# Side chain by side chain: a nanobody against a four helix bundle protein

The target was a bacterial four helix bundle protein: MIESKNDLRERTTEFALRIVRMYTQLPKTTAAQTLGKQVLRSGTSVGAQFRESQRAKSDADFINKLEGCLQEADETAYWLELLAKAGIVPVQRLEALRKETDEIIAILVTIATKVKKRVGKK

The starting nanobody, numbered sequentially along its chain, was: EVQLVESGGGVVQPGGSLRLSCAASGFTVSTSTLYWYRQAAGIERELIASIRISGSTAYVDSVKGRFTISRDNSENTMYLQMNSLRAEDTGLYYCAAFVEKPNSFGQYYWGQGTLVTVSS

The predicted pose of the binder on its target:
């Protein structure tokens, strides 16, 4: 996986903007707007939580904050899945965004695992 | 119509250098995240370098310090400068872009690839 902490800051910002732009394209129906607001909150929080982790005071604090970031990313994946399965957005239109969400999750898991192993060795 | 066209591949000796180009049309390179992938025979396509909209770059460990991704907004072209080439760098090199148009969800686009062969 090609990622660094600096790259992930920029990547999660780009991801948040993709979520914002997706939200502006959603139908004005109650279901679309309700689910859309959920994904808007969680999707934009991924980057915010990641930036908070960069200010962590210890490895334990970093792991805890990064797991909060993971929780937001997992939640985002779920809301995107619902938008597709409920037929609110065609599956094809969400494919790239859902793939990016999964890739961000994988990167965060990898980072968390590496830090946990380093801490366990010491 | 979005198109990416790679060029600059060729045969080079170990320790040599090559510069790959990826000419873009149908979008502006400064507004998209851009990627270089490579594929060796019998292996899955591997992401090796990226450049974000902000200009921030990232590399896999195997090419760090040897390869440099860049873009020239005036020529609408992305580059991969490859130095200190090794036999394991042999493969087909693809450029790719994630292109977001206004009021759209965005998608990935791929070039056709340019071959790099590193051999004595």
């Amino acid at each position: 996986m090609i990622e660094s902490k600096n790259d992930l800051r920029e990547r999660t910002t780009e991801f948040a903007l993709r979520i914002v732009r997706m939200y502006t394209q959603l139908p004005k129906t109650t279901a679309a707007q309700t689910l859309g607001k959920q994904v808007l909150r969680s999707g934009t929080s991924v980057g915010a939580q990641f930036r908070e982790s960069q200010r962590a005071k210890s490895d334990a604090d970093f792991i805890n904050k990064l797991e909060g970031c993971l929780q937001e990313a997992d939640e985002t994946a779920y809301w995107l899945e619902l938008l597709a399965k409920a037929g609110i957005v065609p599956v094809q239109r969400l494919e790239a965004l859902r793939k990016e969400t999964d890739e961000i999750i994988a990167i965060l898991v990898t980072i968390a695992t590496k830090v946990k192993k380093r801490v366990g060795k010491k | 119509e979005v198109q990416l066209v790679e060029s600059g591949g060729g045969v080079v000796q170990p320790g040599g250098s090559l510069r790959l180009s990826c000419a873009a049309s149908g979008f502006t390179v400064s507004t998209s995240t851009l990627y270089w992938y490579r594929q060796a025979a019998g292996i899955e396509r591997e992401l090796i370098a990226s450049i974000r909209i902000s200009g921030s770059t990232a590399y896999v460990d195997s090419v760090k310090g040897r390869f440099t991704i860049s873009r020239d907004n005036s020529e609408n072209t992305m580059y991969l400068q490859m130095n200190s080439l090794r036999a394991e760098d042999t493969g087909l090199y693809y450029c790719a872009a994630f292109v977001e148009k206004p009021n759209s969800f965005g998608q990935y686009y791929w070039g056709q690839g340019t071959l790099v062969t590193v051999s004595s």

Every structure and binding outcome described here was predicted by computer, and none was measured.

## CDR3 near the target's R21 and Q25

The first candidate made the replacement E100D in the binder's CDR3, where the glutamate lay against the target's R21 and formed a salt bridge with it. Predicted affinity rose sharply, and this design became the baseline. Aspartate kept the same contacts, while the binder's Y108 gained a hydrogen bond to target R18. The shorter side chain may have held its charge in place with less flexibility, though the contacts hardly explained so large a gain.

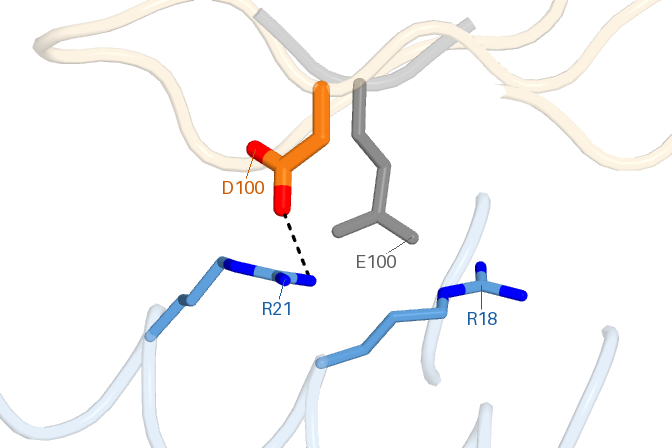
E100D beside target R18 and R21, with the old side chain in gray, the new one in orange and the target's residues in blue. Each close-up shows one of several predicted models, with close polar atoms joined by dashes; the discussion ignores those that don't recur across predictions.

Next, S104P changed a CDR3 serine whose backbone hydrogen-bonded to target Q25. It came out ahead in the prediction and was carried forward. Proline rested against target Q25 and R93, and the binder's neighboring N103 gained hydrogen bonds to R93, including its backbone. Because proline restricts backbone motion, it may have steadied the loop in a shape that suited N103.

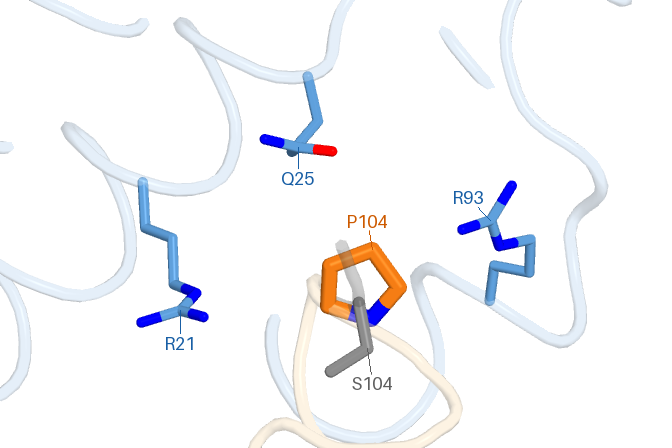
S104P with target R21, Q25 and R93.

## CDR1, CDR2 and the target's acidic patch

In CDR2, A58S added a hydroxyl to an alanine that sat against the target's I2 and D7. This candidate was predicted to bind far more weakly than the baseline. Serine kept those contacts and even hydrogen-bonded to D7, so the contacts did not explain the loss. Perhaps stripping water from the hydroxyl cost more than the bond repaid.

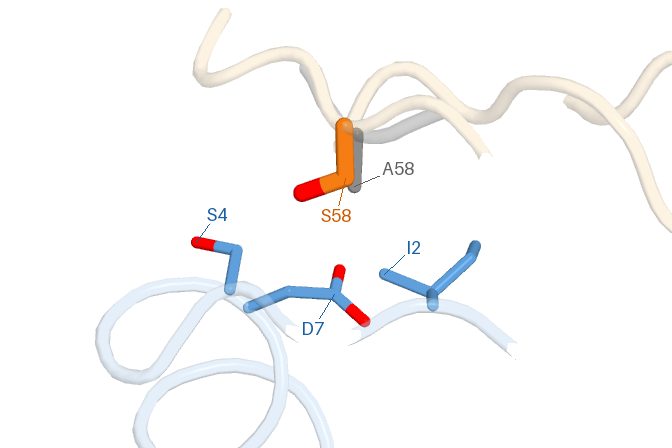
A58S with target I2, S4 and D7.

R52Q removed the charge from a CDR2 arginine that formed salt bridges with target D7 and E14 and lay along E10 and R11. It came out far behind, and the prediction could not place the nanobody reliably. Those salt bridges were probably worth much more than any repulsion from the target's nearby R11 and R18.

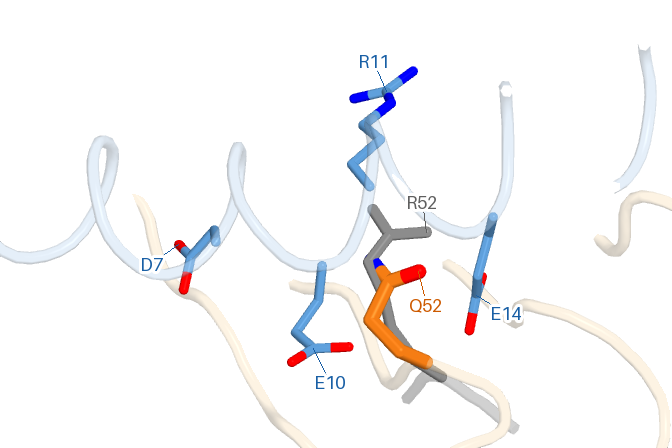
R52Q with target D7, E10, R11 and E14.

In CDR1, T33P replaced a threonine that hydrogen-bonded to target E14. The design was predicted to bind more tightly, and T33P joined E100D and S104P in the baseline. Proline only grazed target E14 and R18, but the surrounding contacts shifted. The binder's S50 gained a hydrogen bond to target D7, its I53 settled against E14, and its F98 backbone bonded to R18. These gains may have outweighed the losses, which included some of N103's bonding to target R93 and P104's close fit against Q25.

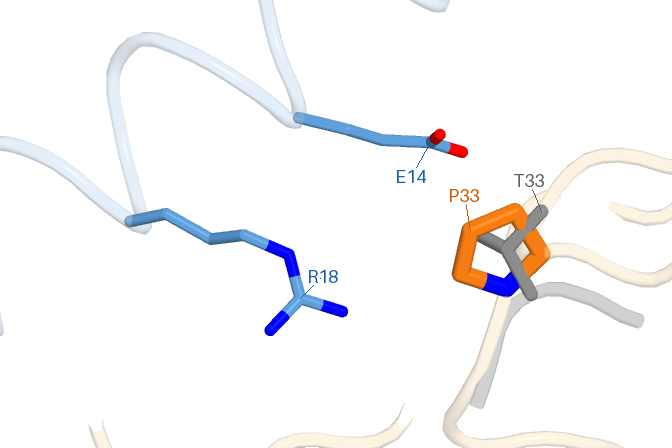
T33P with target E14 and R18.

S54G removed the side chain of a CDR2 serine that hydrogen-bonded to target E10. Predicted affinity fell, so the serine stayed. Glycine bonded to E10 through its backbone, and the binder's R52 and S56 picked up contacts, but S50 lost its bond to target D7. A more flexible loop may have held this network less well.

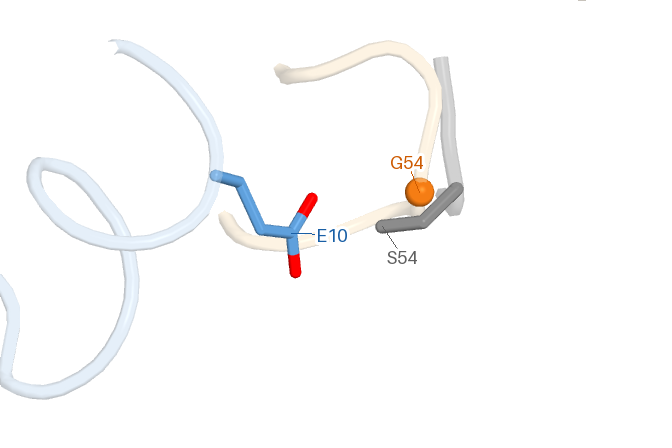
S54G with target E10.

## Along the flanks of CDR3 and CDR2

Y108L changed a CDR3 tyrosine that lay over the target's A96 and K99 and hydrogen-bonded to the target's E100. The candidate came out about level in the prediction, and the baseline kept tyrosine. Leucine just brushed A96, while the binder's P33 made closer contact with target E14. The tyrosine's contacts apparently added little, or were offset elsewhere.

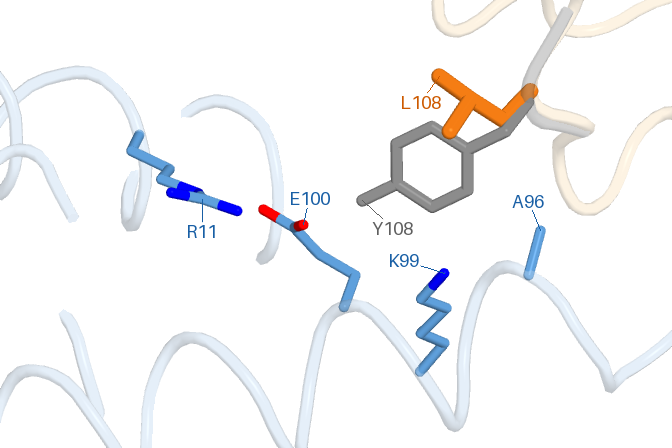
Y108L with target R11, A96, K99 and E100.

Back in CDR2, S54R put a long, positive side chain in place of the serine bonded to target E10. It came out behind the baseline in the prediction. Arginine only skimmed target E10 and E14 and formed no salt bridge, although the binder's S56 backbone gained a bond to E10. Together with S54G, this suggested that a short hydroxyl suited the spot. An opposite charge helps little unless it can align with its partner.

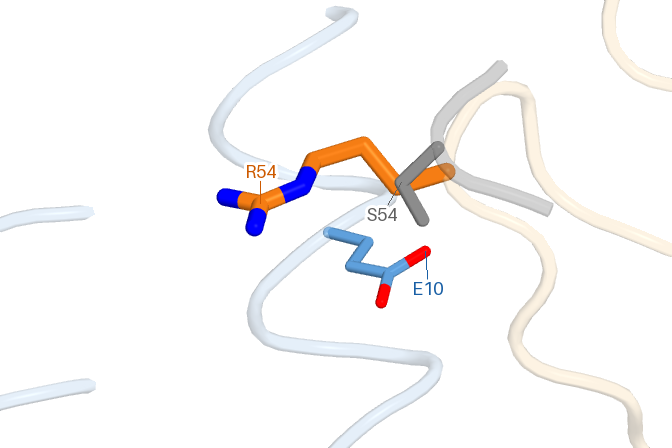
S54R with target E10.

One position over, I53H replaced an isoleucine that leaned on target E14 and hydrogen-bonded to it through the backbone. This design was predicted to bind more weakly and was set aside. Histidine preserved the backbone bond but lost the snug contact with E14, which was the likely cost.

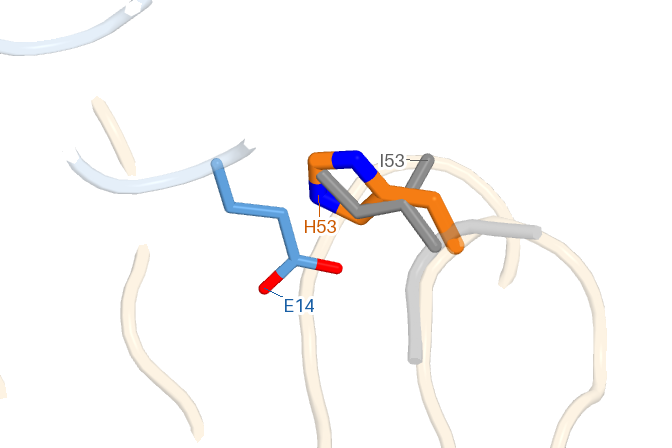
I53H with target E14.

## Around the target's R18, R93 and E14

In CDR3, F98V shrank a phenylalanine that nestled against the target's R18, A96 and E100, with its backbone bonded to R18. Predicted affinity fell steeply. Valine made only glancing contact with R18 and A96. The binder's F105 gained a backbone bond to R18, but S50 and Y108 lost their hydrogen bonds to the target. Valine was probably too short to fill the space the ring had occupied.

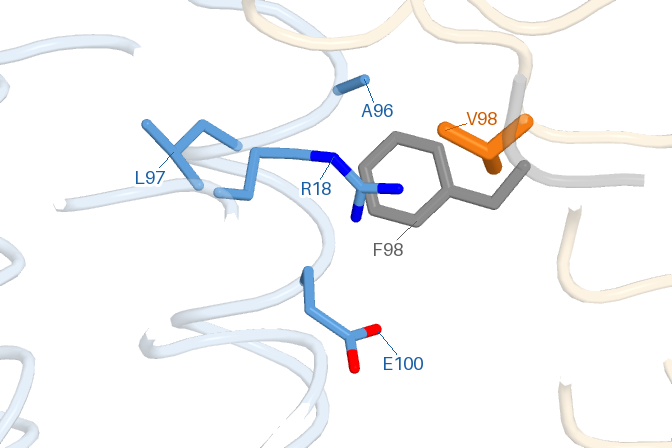
F98V with target R18, A96, L97 and E100.

N103Q lengthened a CDR3 asparagine that lay against target R93 and hydrogen-bonded to its backbone. The prediction put it far behind the baseline. No dependable bound arrangement emerged, so there were no new contacts to read. A bond to a helix backbone leaves little room for adjustment, and the extra methylene may have pushed the amide out of position.

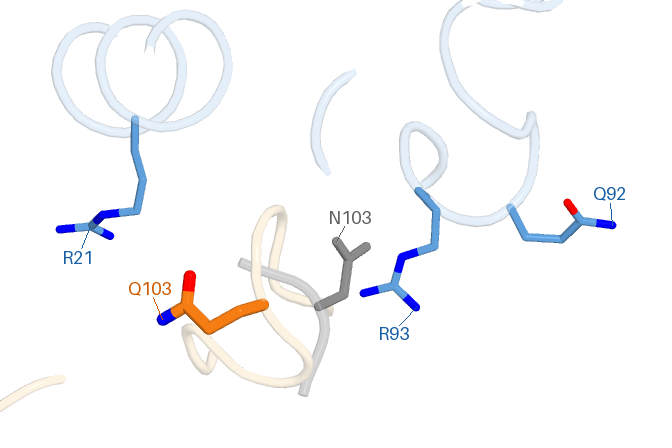
N103Q with target R21, Q92 and R93.

R52H placed a histidine where the CDR2 arginine formed salt bridges with target D7 and E14. The candidate was predicted to bind much more weakly. Histidine still contacted target D7, E10, R11 and E14, but the salt bridges gave way to hydrogen bonds, and the binder's D61 came near the like-charged target E3. As with glutamine, a shorter, largely neutral side chain seemed unable to stand in for arginine's reach and charge.

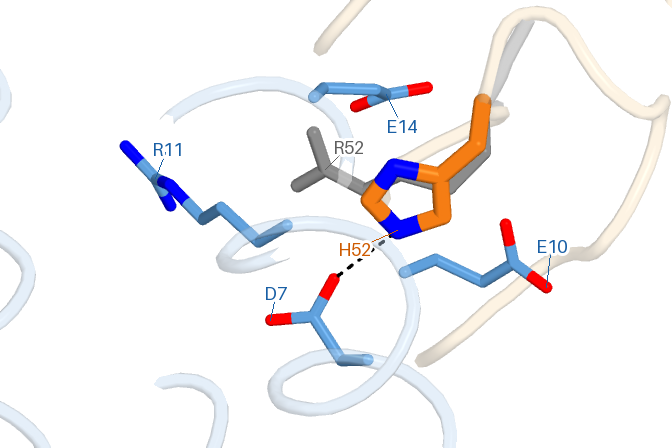
R52H with target D7, E10, R11 and E14.

## CDR3 between the target's R21 and R93

D100W put a bulky aromatic ring in place of the binder aspartate that formed a salt bridge with target R21. Predicted affinity fell a long way, and the modelled complex was too uncertain to interpret. The missing charge, the added bulk or both could have been responsible.

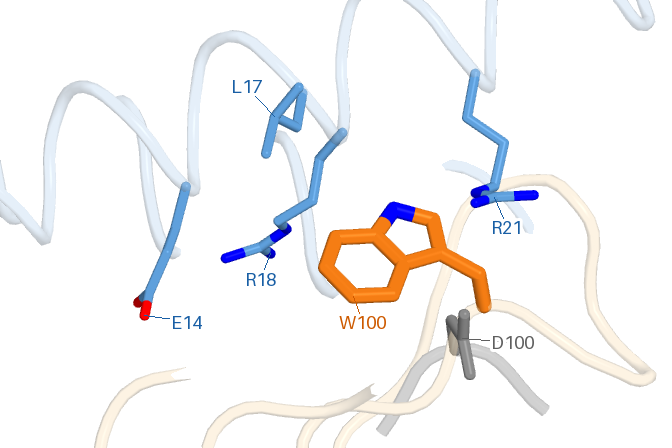
D100W with target E14, L17, R18 and R21.

D100Q exchanged the same aspartate, still paired with target R21 in the baseline, for a neutral amide. It too came out far behind in the prediction. Glutamine touched target R18 and R21 and hydrogen-bonded to R21, but the salt bridge was gone. Other CDR3 residues gained contacts, while the binder's S50 and F98 lost their hydrogen bonds. Across the variants at this position, a negative charge on a short side chain appeared to fit best.

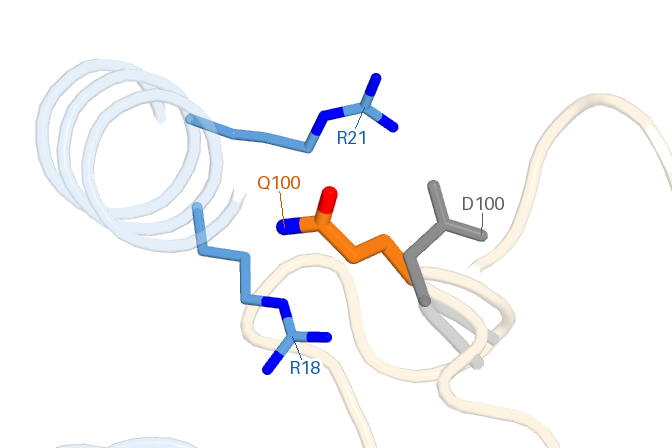
D100Q with target R18 and R21.

P104W enlarged the CDR3 proline, which in this baseline only brushed target R21, Q25 and R93. The design was predicted to bind far more weakly, and proline stayed. Tryptophan lay against target Q92 and R93, but the binder's N103 lost both its close contact with R93 and its bond to that backbone. Proline's value therefore probably lay in positioning its neighbor.

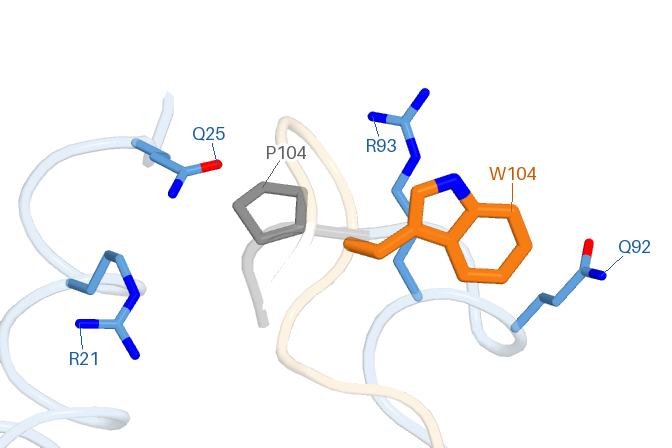
P104W with target R21, Q25, Q92 and R93.

## The whole interface

The best design of the series carried T33P, E100D and S104P. It was predicted to bind far more tightly than the starting nanobody, and its interface was modelled with confidence.

Its sequence was: EVQLVESGGGVVQPGGSLRLSCAASGFTVSTSPLYWYRQAAGIERELIASIRISGSTAYVDSVKGRFTISRDNSENTMYLQMNSLRAEDTGLYYCAAFVDKPNPFGQYYWGQGTLVTVSS

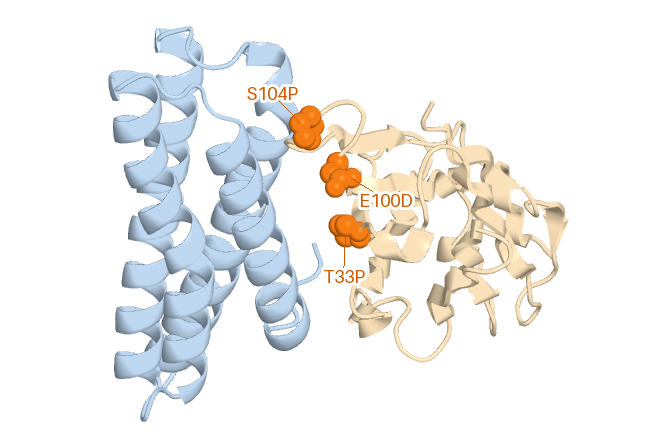
The whole final complex, with the target in pale blue, the binder in pale orange and the side chains that differ from the start as orange spheres.

The predictions favored a binder that met this target's charges with opposite charges of suitable length: a long, positive R52 for target D7 and E14, and a short, negative D100 for target R21. They also favored a large aromatic F98 against target R18, A96 and E100, and the short amide of N103 at the backbone of target R93. The binder's F105 sat among target M22, Q25, V89, R93 and L94, but it was never varied, so its importance went untested.

Around those anchors, the preferred binder residues were prolines at 33 and 104, a small nonpolar A58 against target I2 and D7, a branched I53 against target E14, and the hydroxyl of S54 at target E10. Position 108 accepted either tyrosine or leucine.

The predictions argued against neutralizing binder positions 52 or 100, shrinking 98, lengthening 103, adding bulk at 104 or placing a hydroxyl at 58. A new hydrogen bond or a larger contact did not by itself raise predicted affinity, especially where it replaced a salt bridge or came at a neighbor's expense.